On the rim of this site, a phenylalanine on a β-strand turns its flat, greasy ring toward the binder, and much of the interface gathers around it. The target is the N-terminal domain of a Gfo/Idh/MocA-like oxidoreductase. The binder is a minibinder of 63 residues. Every structure and every outcome described here comes from a prediction model, not from an experiment, so whether any of these designs really binds is unknown.

Target sequence: MKKMKEITVAIIGCGRIAQRHAQHINNTEGLNLVAVCDIDENKAKELGAEYSVPHIKNAGDLFKIEDIDVVAICTPNGHHAEHSISALKAGKHVLCEKPMAISVHDCGEMIKTAEKYNKRLFVIKQNRFNPPVAAVKKAIEEIN

Starting binder sequence: PRGRLIRRLQRLARQAPTREDYIALLLAVVEARFALEDGEDPDGVEFSSPEMAATVERYRAMQ

The predicted pose of the binder on its target:
């Protein structure tokens, strides 16, 4: 019986919410936390030590790591689009902390990038948010 | 009783036919674990990602 290869996950943004992401990734069979990243090296070092994974300061260096399948975006809200787009362009799937982005324009760019690079964009939200991905795609299709 | 969806998604993920479905199902588990930690009903999660929700619904319909 053939097993599916583990899904490797890296976290960008080692603030308060990152601990919860790391815990839930570590507790999910089939997911493997492999690196953590923050421009504040002390935050990255602390989280990395807790989960026994490498810490990285520069997000660009993280995106160059071939063996990362998914990047979890836990940075401040204003950086979600920037980091998500860079990860998607680097061939990584994205798990983005709510909100998806701070503007409709940025959300649209994230969706277009995911489609262009054939990668998936996932958003974790509270129940009151309903991400517009399907609605945006449908509206685009109906215009053509 | 609580966490039934998490256990079901884990089982379905082991049998996922594609890596993309495997990713979606495992990340759905993560979202359900957030709900459980927050004291919400993990079995009542409405997944925020349309791709994740569609994948979960497809596997529910296979029962």
């Amino acid at each position: 019986m053939k097993k599916m290869k583990e899904i490797t996950v890296a976290i960008i943004g080692c603030g308060r919410i990152a601990q919860r992401h790391a815990q839930h990734i570590n507790n999910t069979e089939g997911l493997n936390l492999v690196a953590v990243c923050d421009i504040d090296e002390n935050k990255a070092k602390e989280l990395g030590a807790e989960y026994s994974v490498p810490h990285i300061k520069n997000a660009g260096d993280l995106f160059k790591i071939e063996d990362i399948d998914v990047v979890a975006i836990c940075t401040p809200n204003g950086h979600h689009a920037e980091h998500s787009i860079s990860a998607l362009k680097a061939g990584k799937h994205v798990l983005c902390e709510k909100p998806m982005a701070i503007s409709v324009h940025d959300c649209g760019e994230m969706i277009k990038t995911a489609e262009k690079y054939n990668k998936r964009l996932f958003v974790i939200k509270q129940n009151r948010f309903n991400p517009p991905v399907a609605a945006v795609k449908k509206a685009i299709e109906e215009i053509n | 009783p609580r966490g039934r969806l998490i256990r079901r998604l884990q089982r379905l993920a082991r049998q996922a036919p594609t890596r993309e479905d495997y990713i979606a199902l495992l990340l759905a588990v993560v979202e359900a674990r957030f709900a459980l930690e927050d004291g919400e009903d993990p079995d009542g999660v409405e997944f925020s990602s349309p791709e994740m929700a569609a994948t979960v619904e497809r596997y529910r319909a296979m029962q």

That phenylalanine is the target's F122. In the starting model it meets the binder's I23, A24 and L27 from helix 2, S49 from a loop and M52 from helix 3. Helix 2 runs across the whole site. Near its start, R19 reaches the target's K5, E6, I7 and D69. Near its end, F34 sits among the target's R20, H21, H24 and I124, while R33 bonds with N27 and T28. Helix 1 contributes Q10 and R14, both directed at the target's E29. In what follows, each mutant is built on the best design so far and compared with it.

The first mutant carries R to D at position 14, R to E at position 19, A to K at position 24 and F to Q at position 34. It is far inferior by the score, and the starting design stays in place. Before the change, R14 pairs with the target's E29, R19 with D69, A24 touches F122, and F34 fills the region around H21 and H24. The model finds no trustworthy placement for the mutant, so its new contacts cannot be read. Two reversed charges and two polar side chains at greasy contacts plausibly add up to the loss, but their shares cannot be separated.

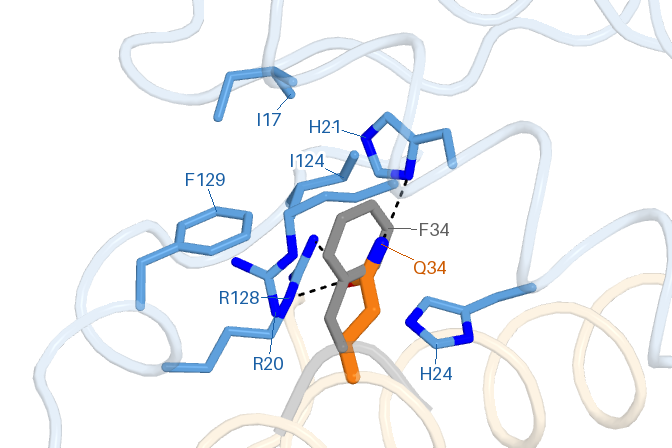
Close-up of F to Q at position 34, with the old side chain in gray, the new one in orange and target residues including R20, H21, H24 and I124 in blue. These views use one predicted model apiece and draw its polar contacts as dashes; the text follows the consensus of the predictions, so the two can differ.

Next come Q to E at position 10, Y to Q at position 22, V to A at position 29 and E to S at position 37. This mutant is favored by the calculation and becomes the best design so far. E10 keeps the bond to the backbone of the target's E29, despite the like charge nearby. Q22 gives up M4 but bonds to the backbone of K5, and A29 nearly loses T28. S37 exchanges a salt bridge with R20 for hydrogen bonds to R20 and H24. Small polar side chains may suit these places, though the gain belongs to the set and not to any one replacement.

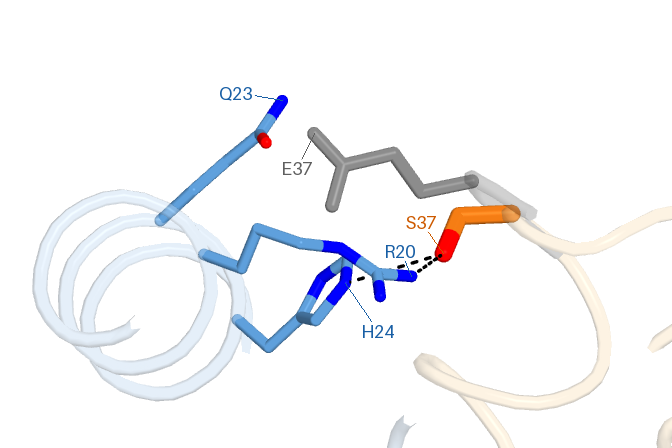
Close-up of E to S at position 37, with the target's R20, Q23 and H24.

The following mutant has L to Y at position 26, V to H at position 30, F to S at position 34 and S to W at position 48. Predicted affinity decreases sharply, and none of these changes is kept. Y26 still covers I7, G30 and L31 on the target, and H30 gains a bond to H21. S34, however, keeps only traces of the contacts F34 had, and W48 loses the bond S48 made to the backbone of K125. The whole binder also shifts. Losing the large aromatic ring at position 34 is a likely contributor, but the shift blurs any finer reading.

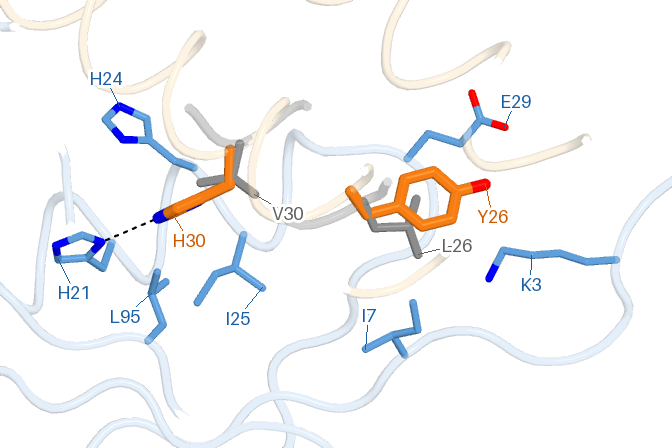
Close-up of L to Y at position 26 and V to H at position 30, with target residues including I7, H21, H24 and E29.

Another mutant combines E to R at position 20, A to V at position 29, R to F at position 33 and T to Y at position 55. It is inferior by the score, and the best design so far is unchanged. R20 of the binder finds new bonds at the target's N118 but now sits near R120, another positive charge. V29 regains T28. F33 still touches H24, N27 and T28, yet cannot make the hydrogen bonds that R33 made to N27 and T28. Y55 finds no lasting partner. The lost polar bonds and the crowded positive charges may both count.

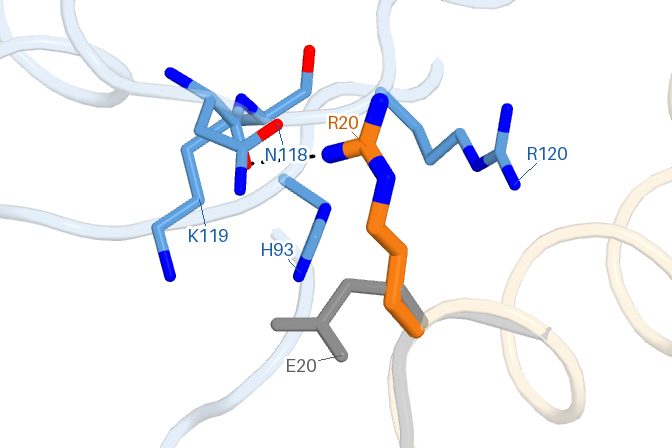
Close-up of E to R at position 20, with the target's H93, N118, K119 and R120.

Now R to T at position 19, F to L at position 34, E to D at position 40 and S to D at position 49 are made together. The calculation disfavors this mutant, and it is set aside. T19 gives up the bonds to K5 and E6 and the salt bridge with D69. L34 keeps R20, H24 and I124 but drops H21 and Q126. D40, one carbon shorter than E40, no longer reaches R128, while D49 stays against F122. Several contacts thin out at once, which probably explains the result better than any single change.

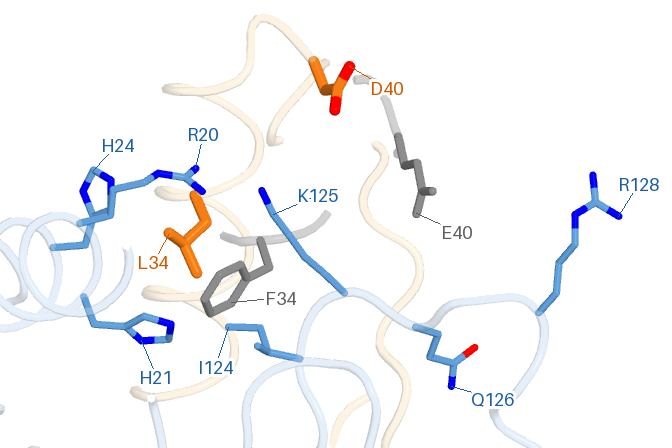
Close-up of F to L at position 34 and E to D at position 40, with target residues including R20, H21, I124 and R128.

A smaller set follows: P to S at position 1 and L to A at position 27. By the score it is about level with the best design so far, which is retained. Position 1 touches nothing before or after. L27 rests against the target's L95 and F122, and the much smaller A27 only grazes them. The neighboring greasy side chains may cover enough of this patch to make up for the trimming.

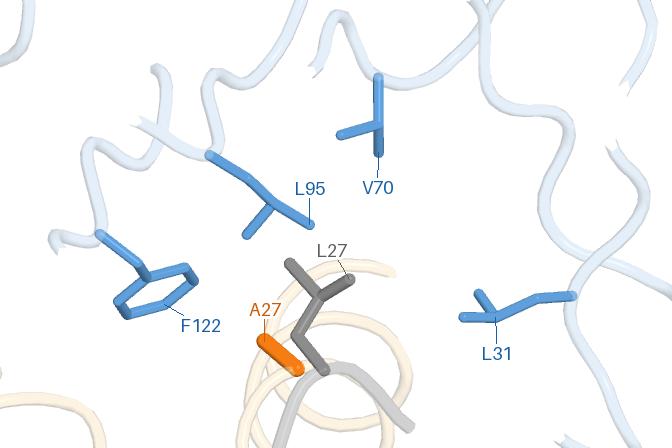
Close-up of L to A at position 27, with the target's L31, V70, L95 and F122.

In the next mutant, R becomes D at position 19 and S becomes T at position 37. Predicted affinity is essentially unchanged, and the replacements are not carried forward. D19 loses every contact R19 had with K5, E6, I7 and D69. T37 keeps the hydrogen bonds to R20 and H24 and adds some contact with H24. Position 19, with its many drawn contacts, therefore seems to matter less than it looks, unless T37 hides a cost.

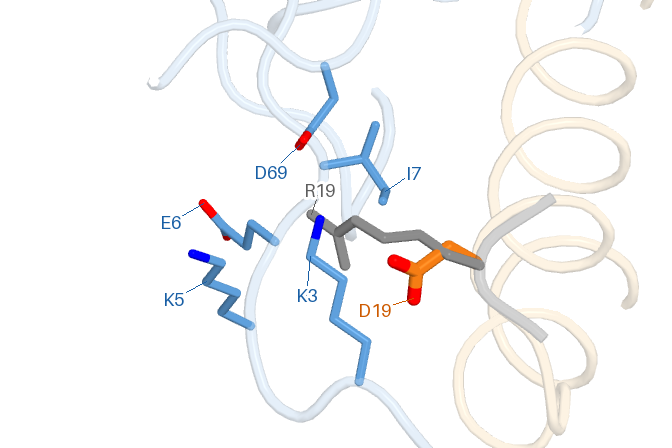
Close-up of R to D at position 19, with target residues including K5, E6, I7 and D69.

Then come E to R at position 10 and E to P at position 31. The mutant is strongly disfavored by the calculation, and the earlier design remains. R10 forms a salt bridge with the target's E29, an apparent improvement in charge. P31 loses both I124 and the bond to the backbone of K125. Proline inside a helix cannot supply the usual backbone hydrogen bond, so a disturbed helix 2 is a reasonable suspect.

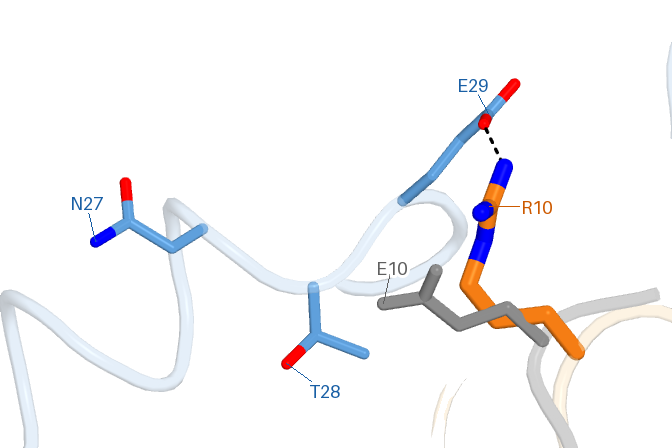
Close-up of E to R at position 10, with the target's N27, T28 and E29.

The next four replacements are R to E at position 19, D to P at position 21, R to S at position 33 and S to M at position 37. The result is far inferior by the score, and nothing is kept. E19 pairs with K5 but faces the like charge of D69. P21 loses the salt bridge with R120, S33 loses the bonds to N27 and T28, and M37 trades hydrogen bonds for plain contact with R20 and H24. Proline within helix 2 and the missing polar bonds are both plausible causes.

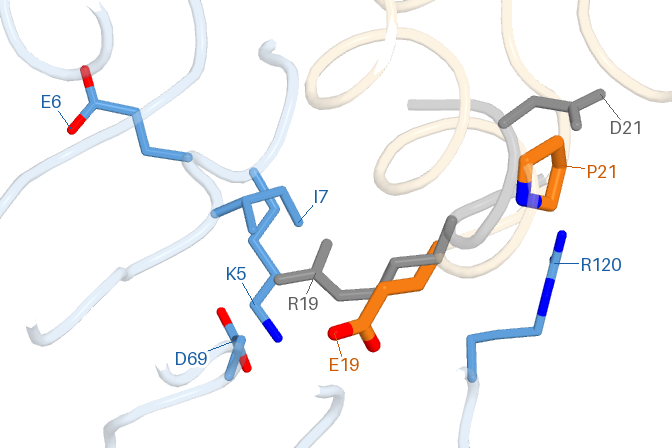
Close-up of R to E at position 19 and D to P at position 21, with target residues including K5, D69 and R120.

A mutant in the greasy core has I to R at position 23, L to F at position 26, L to M at position 27 and F to L at position 34. Predicted affinity falls by a large margin, and the best design so far stands. I23 had been surrounded by the target's I7, V70, H93 and F122. No reliable pose emerges for the mutant, so its contacts are unknown. A charged arginine in that greasy pocket is probably costly, though the other three changes cannot be excused.

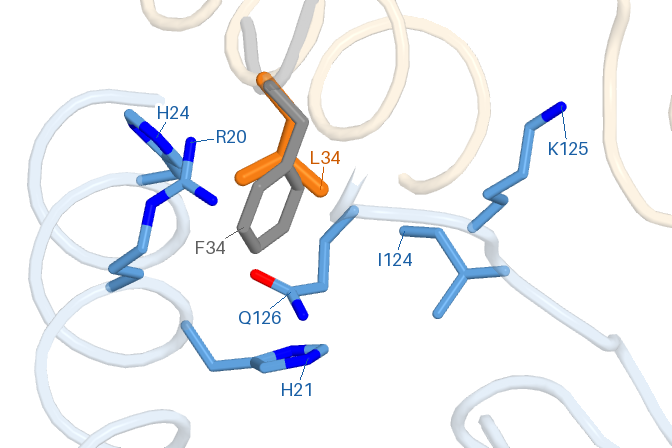
Close-up of F to L at position 34, the mutant laid onto the earlier design's pose, with target residues including R20, H21, H24 and I124.

Two replacements come next: L to N at position 26 and F to E at position 34. The calculation disfavors the pair heavily, and it is dropped. N26 stays near T28, G30 and L31 but leaves I7. E34 holds only H24, where F34 had also covered R20, H21, I124 and Q126. Polar side chains seem poorly suited to these largely greasy contacts, although the pair does not show which loss weighs more.

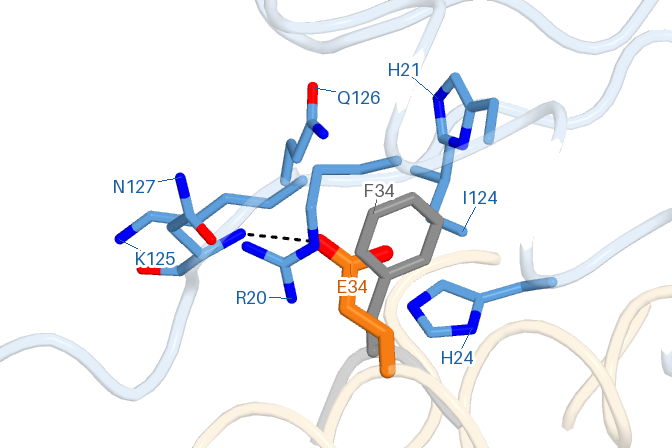
Close-up of F to E at position 34, with target residues including R20, H21, H24 and I124.

Away from the interface, R to L at position 8 and P to E at position 17 are made together. This mutant is superior by the score and becomes the best design so far. Neither position has a lasting contact with the target before or after, and the bond from the backbone of E20 to R120 even disappears. The contacts do not explain the gain.

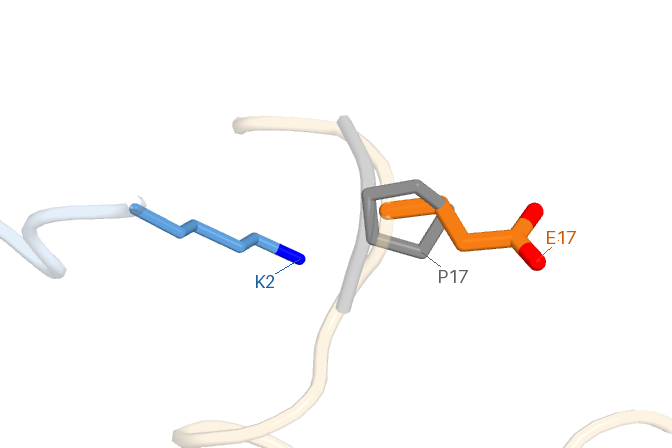
Close-up of P to E at position 17, with the target's K2.

Building on that, a mutant takes E to R at position 10, E to I at position 17, E to Q at position 20 and E to I at position 40. It is disfavored by the calculation and goes no further. R10 again pairs with the target's E29 but loses T28 and the bond to E29's backbone. Q20 keeps R120 and adds H93 and N118, and I40 touches R128. The new contacts evidently do not pay for removing four negative charges, perhaps because the target offers several positive ones nearby.

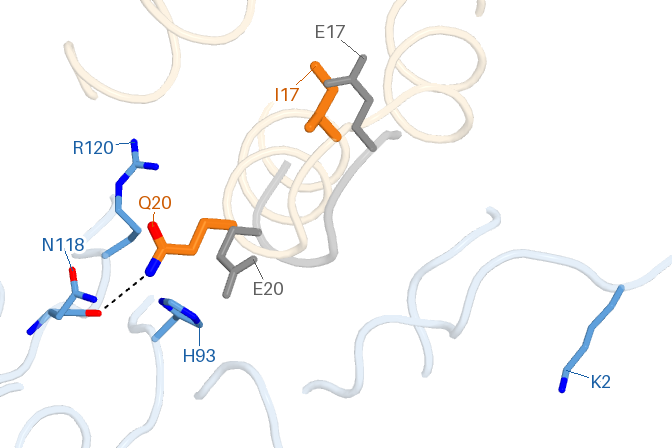
Close-up of E to Q at position 20 and E to I at position 17, with the target's K2, H93, N118 and R120.

The next pair is F to R at position 34 and S to G at position 37. Predicted affinity decreases, and the pair is not adopted. R34 gains a salt bridge with the target's E97 and keeps I124, but it sits near the positive R20 and K98 and leaves both histidines. G37 has no side chain with which to bond R20 or H24. Like charges and lost polar bonds probably both contribute.

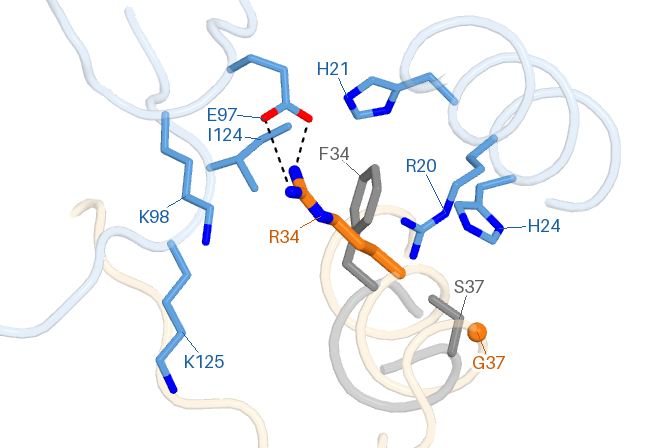
Close-up of F to R at position 34 and S to G at position 37, with target residues including R20, H24, E97 and K98.

Larger side chains enter with A to Y at positions 24 and 29, S to W at position 37 and S to M at position 49. The mutant is inferior by a wide margin in the score, and the best design so far holds. A24 and S49 had lain against F122, and S37 had bonded R20 and H24. The model offers no dependable pose, so crowding by the added bulk is a likely explanation rather than a visible one.

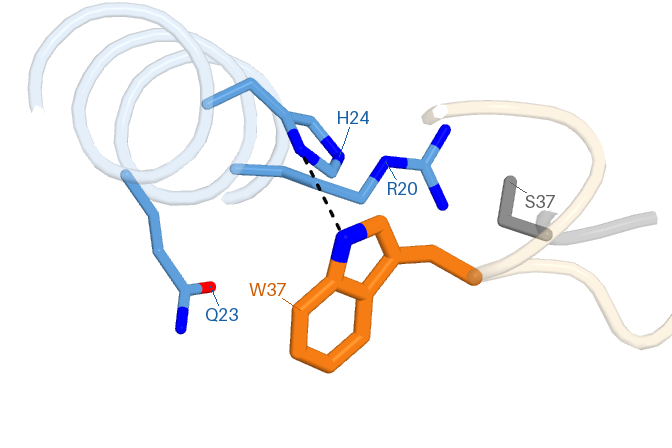
Close-up of S to W at position 37, with the target's R20, Q23 and H24.

S to E at position 37 now appears with G to Q at position 44, T to I at position 55 and E to R at position 57. The score hardly moves, and the changes are not retained. E37 restores the salt bridge with R20 and keeps the bond to H24, while I23 loses F122. Positions 44 and 57 touch nothing, and I55 only brushes R120. Serine and glutamate both offer R20 and H24 a polar partner, which may be why they come out alike.

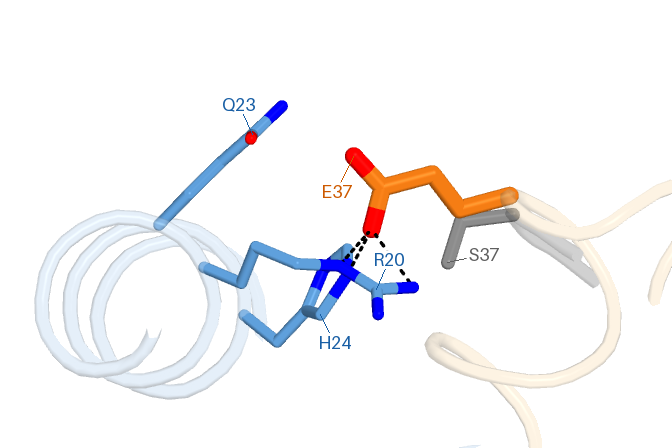
Close-up of S to E at position 37, with the target's R20, Q23 and H24.

The following mutant contains E to V at position 10, E to L at position 17, E to K at position 40 and M to Q at position 52. It is inferior by the score, so the earlier design is kept. V10 cannot make the hydrogen bond to the backbone of the target's E29 and only skims T28. K40 comes near K125, a like charge, while Q52 still covers F122. Lost polarity at position 10 and repulsion at position 40 are plausible costs.

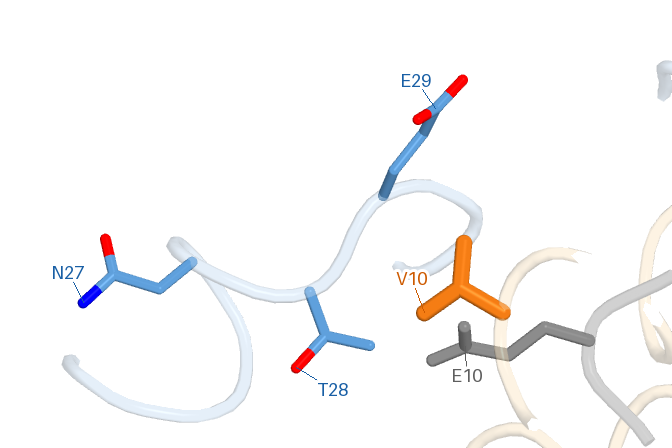
Close-up of E to V at position 10, with the target's N27, T28 and E29.

One more mutant has E to D at position 10, A to E at position 16, A to K at position 29 and S to R at position 48. Predicted affinity drops steeply, and the replacements are rejected. E10 had bonded to E29's backbone, and S48 had touched I124. With no believable pose for the mutant, the contacts cannot say which change does the harm.

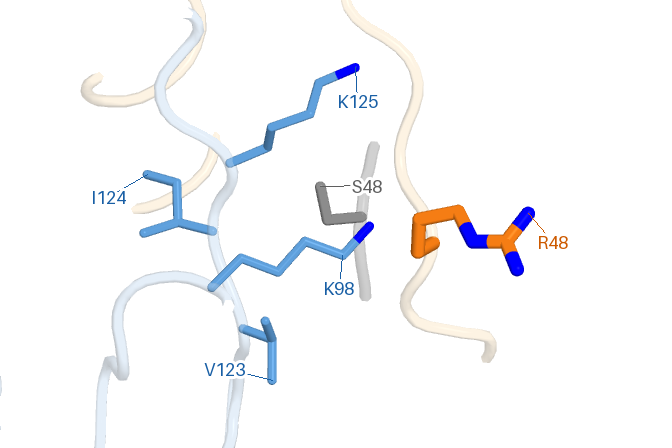
Close-up of S to R at position 48, the mutant laid onto the earlier design's pose, with the target's K98, V123, I124 and K125.

The overall best is therefore the mutant that added L8 and E17 to E10, Q22, A29 and S37. It ranks far above the starting design in the prediction, with a confidently modelled interface.

Final binder sequence: PRGRLIRLLERLARQAETREDQIALLLAAVEARFALSDGEDPDGVEFSSPEMAATVERYRAMQ

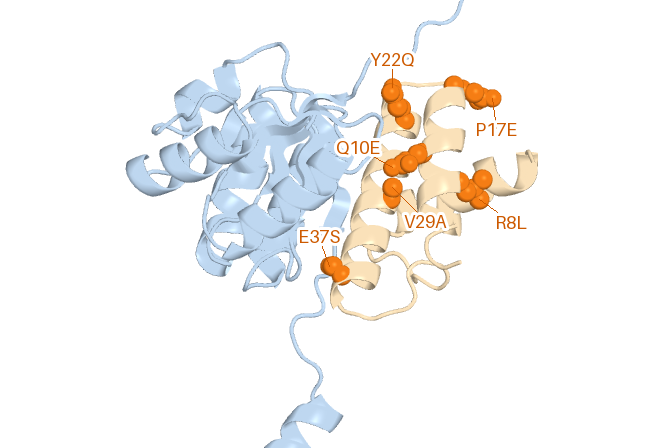
The whole final complex, with the target in pale blue, the binder in pale orange and the side chains that differ from the start as orange spheres.

What the predictions favor for this target is a greasy helix face with polar bonds around it. The center is F122 with I7, V70, H93 and L95, met by I23, A24, L26 and L27. Position 27 tolerates alanine, but mutants with arginine at 23, a polar or aromatic side chain at 26, or a large one at 24 all do worse, always in company. Position 34 calls for phenylalanine beside R20, H21, H24 and I124: glutamine, serine, leucine, glutamate and arginine each appear only in losing mutants, though never alone.

Around this core, position 37 needs a side chain that can hydrogen-bond to R20 or H24. Serine, threonine and glutamate fare similarly, while glycine, methionine and tryptophan occur in losing sets. Arginine at 33 serves N27 and T28, and glutamate at 10 serves the backbone of E29; their substitutes lose, again alongside other changes. Arginine at 19 looks well connected but may be dispensable, since aspartate there costs nothing visible. Small residues at 29 and 48 are the safer choice. Proline within helix 2, added positive charge near R20, R120 or K125, and bulk in tight places are best avoided. Finally, L8 and E17 are a reminder that a predicted gain can come from outside the interface, for reasons the contacts do not reveal.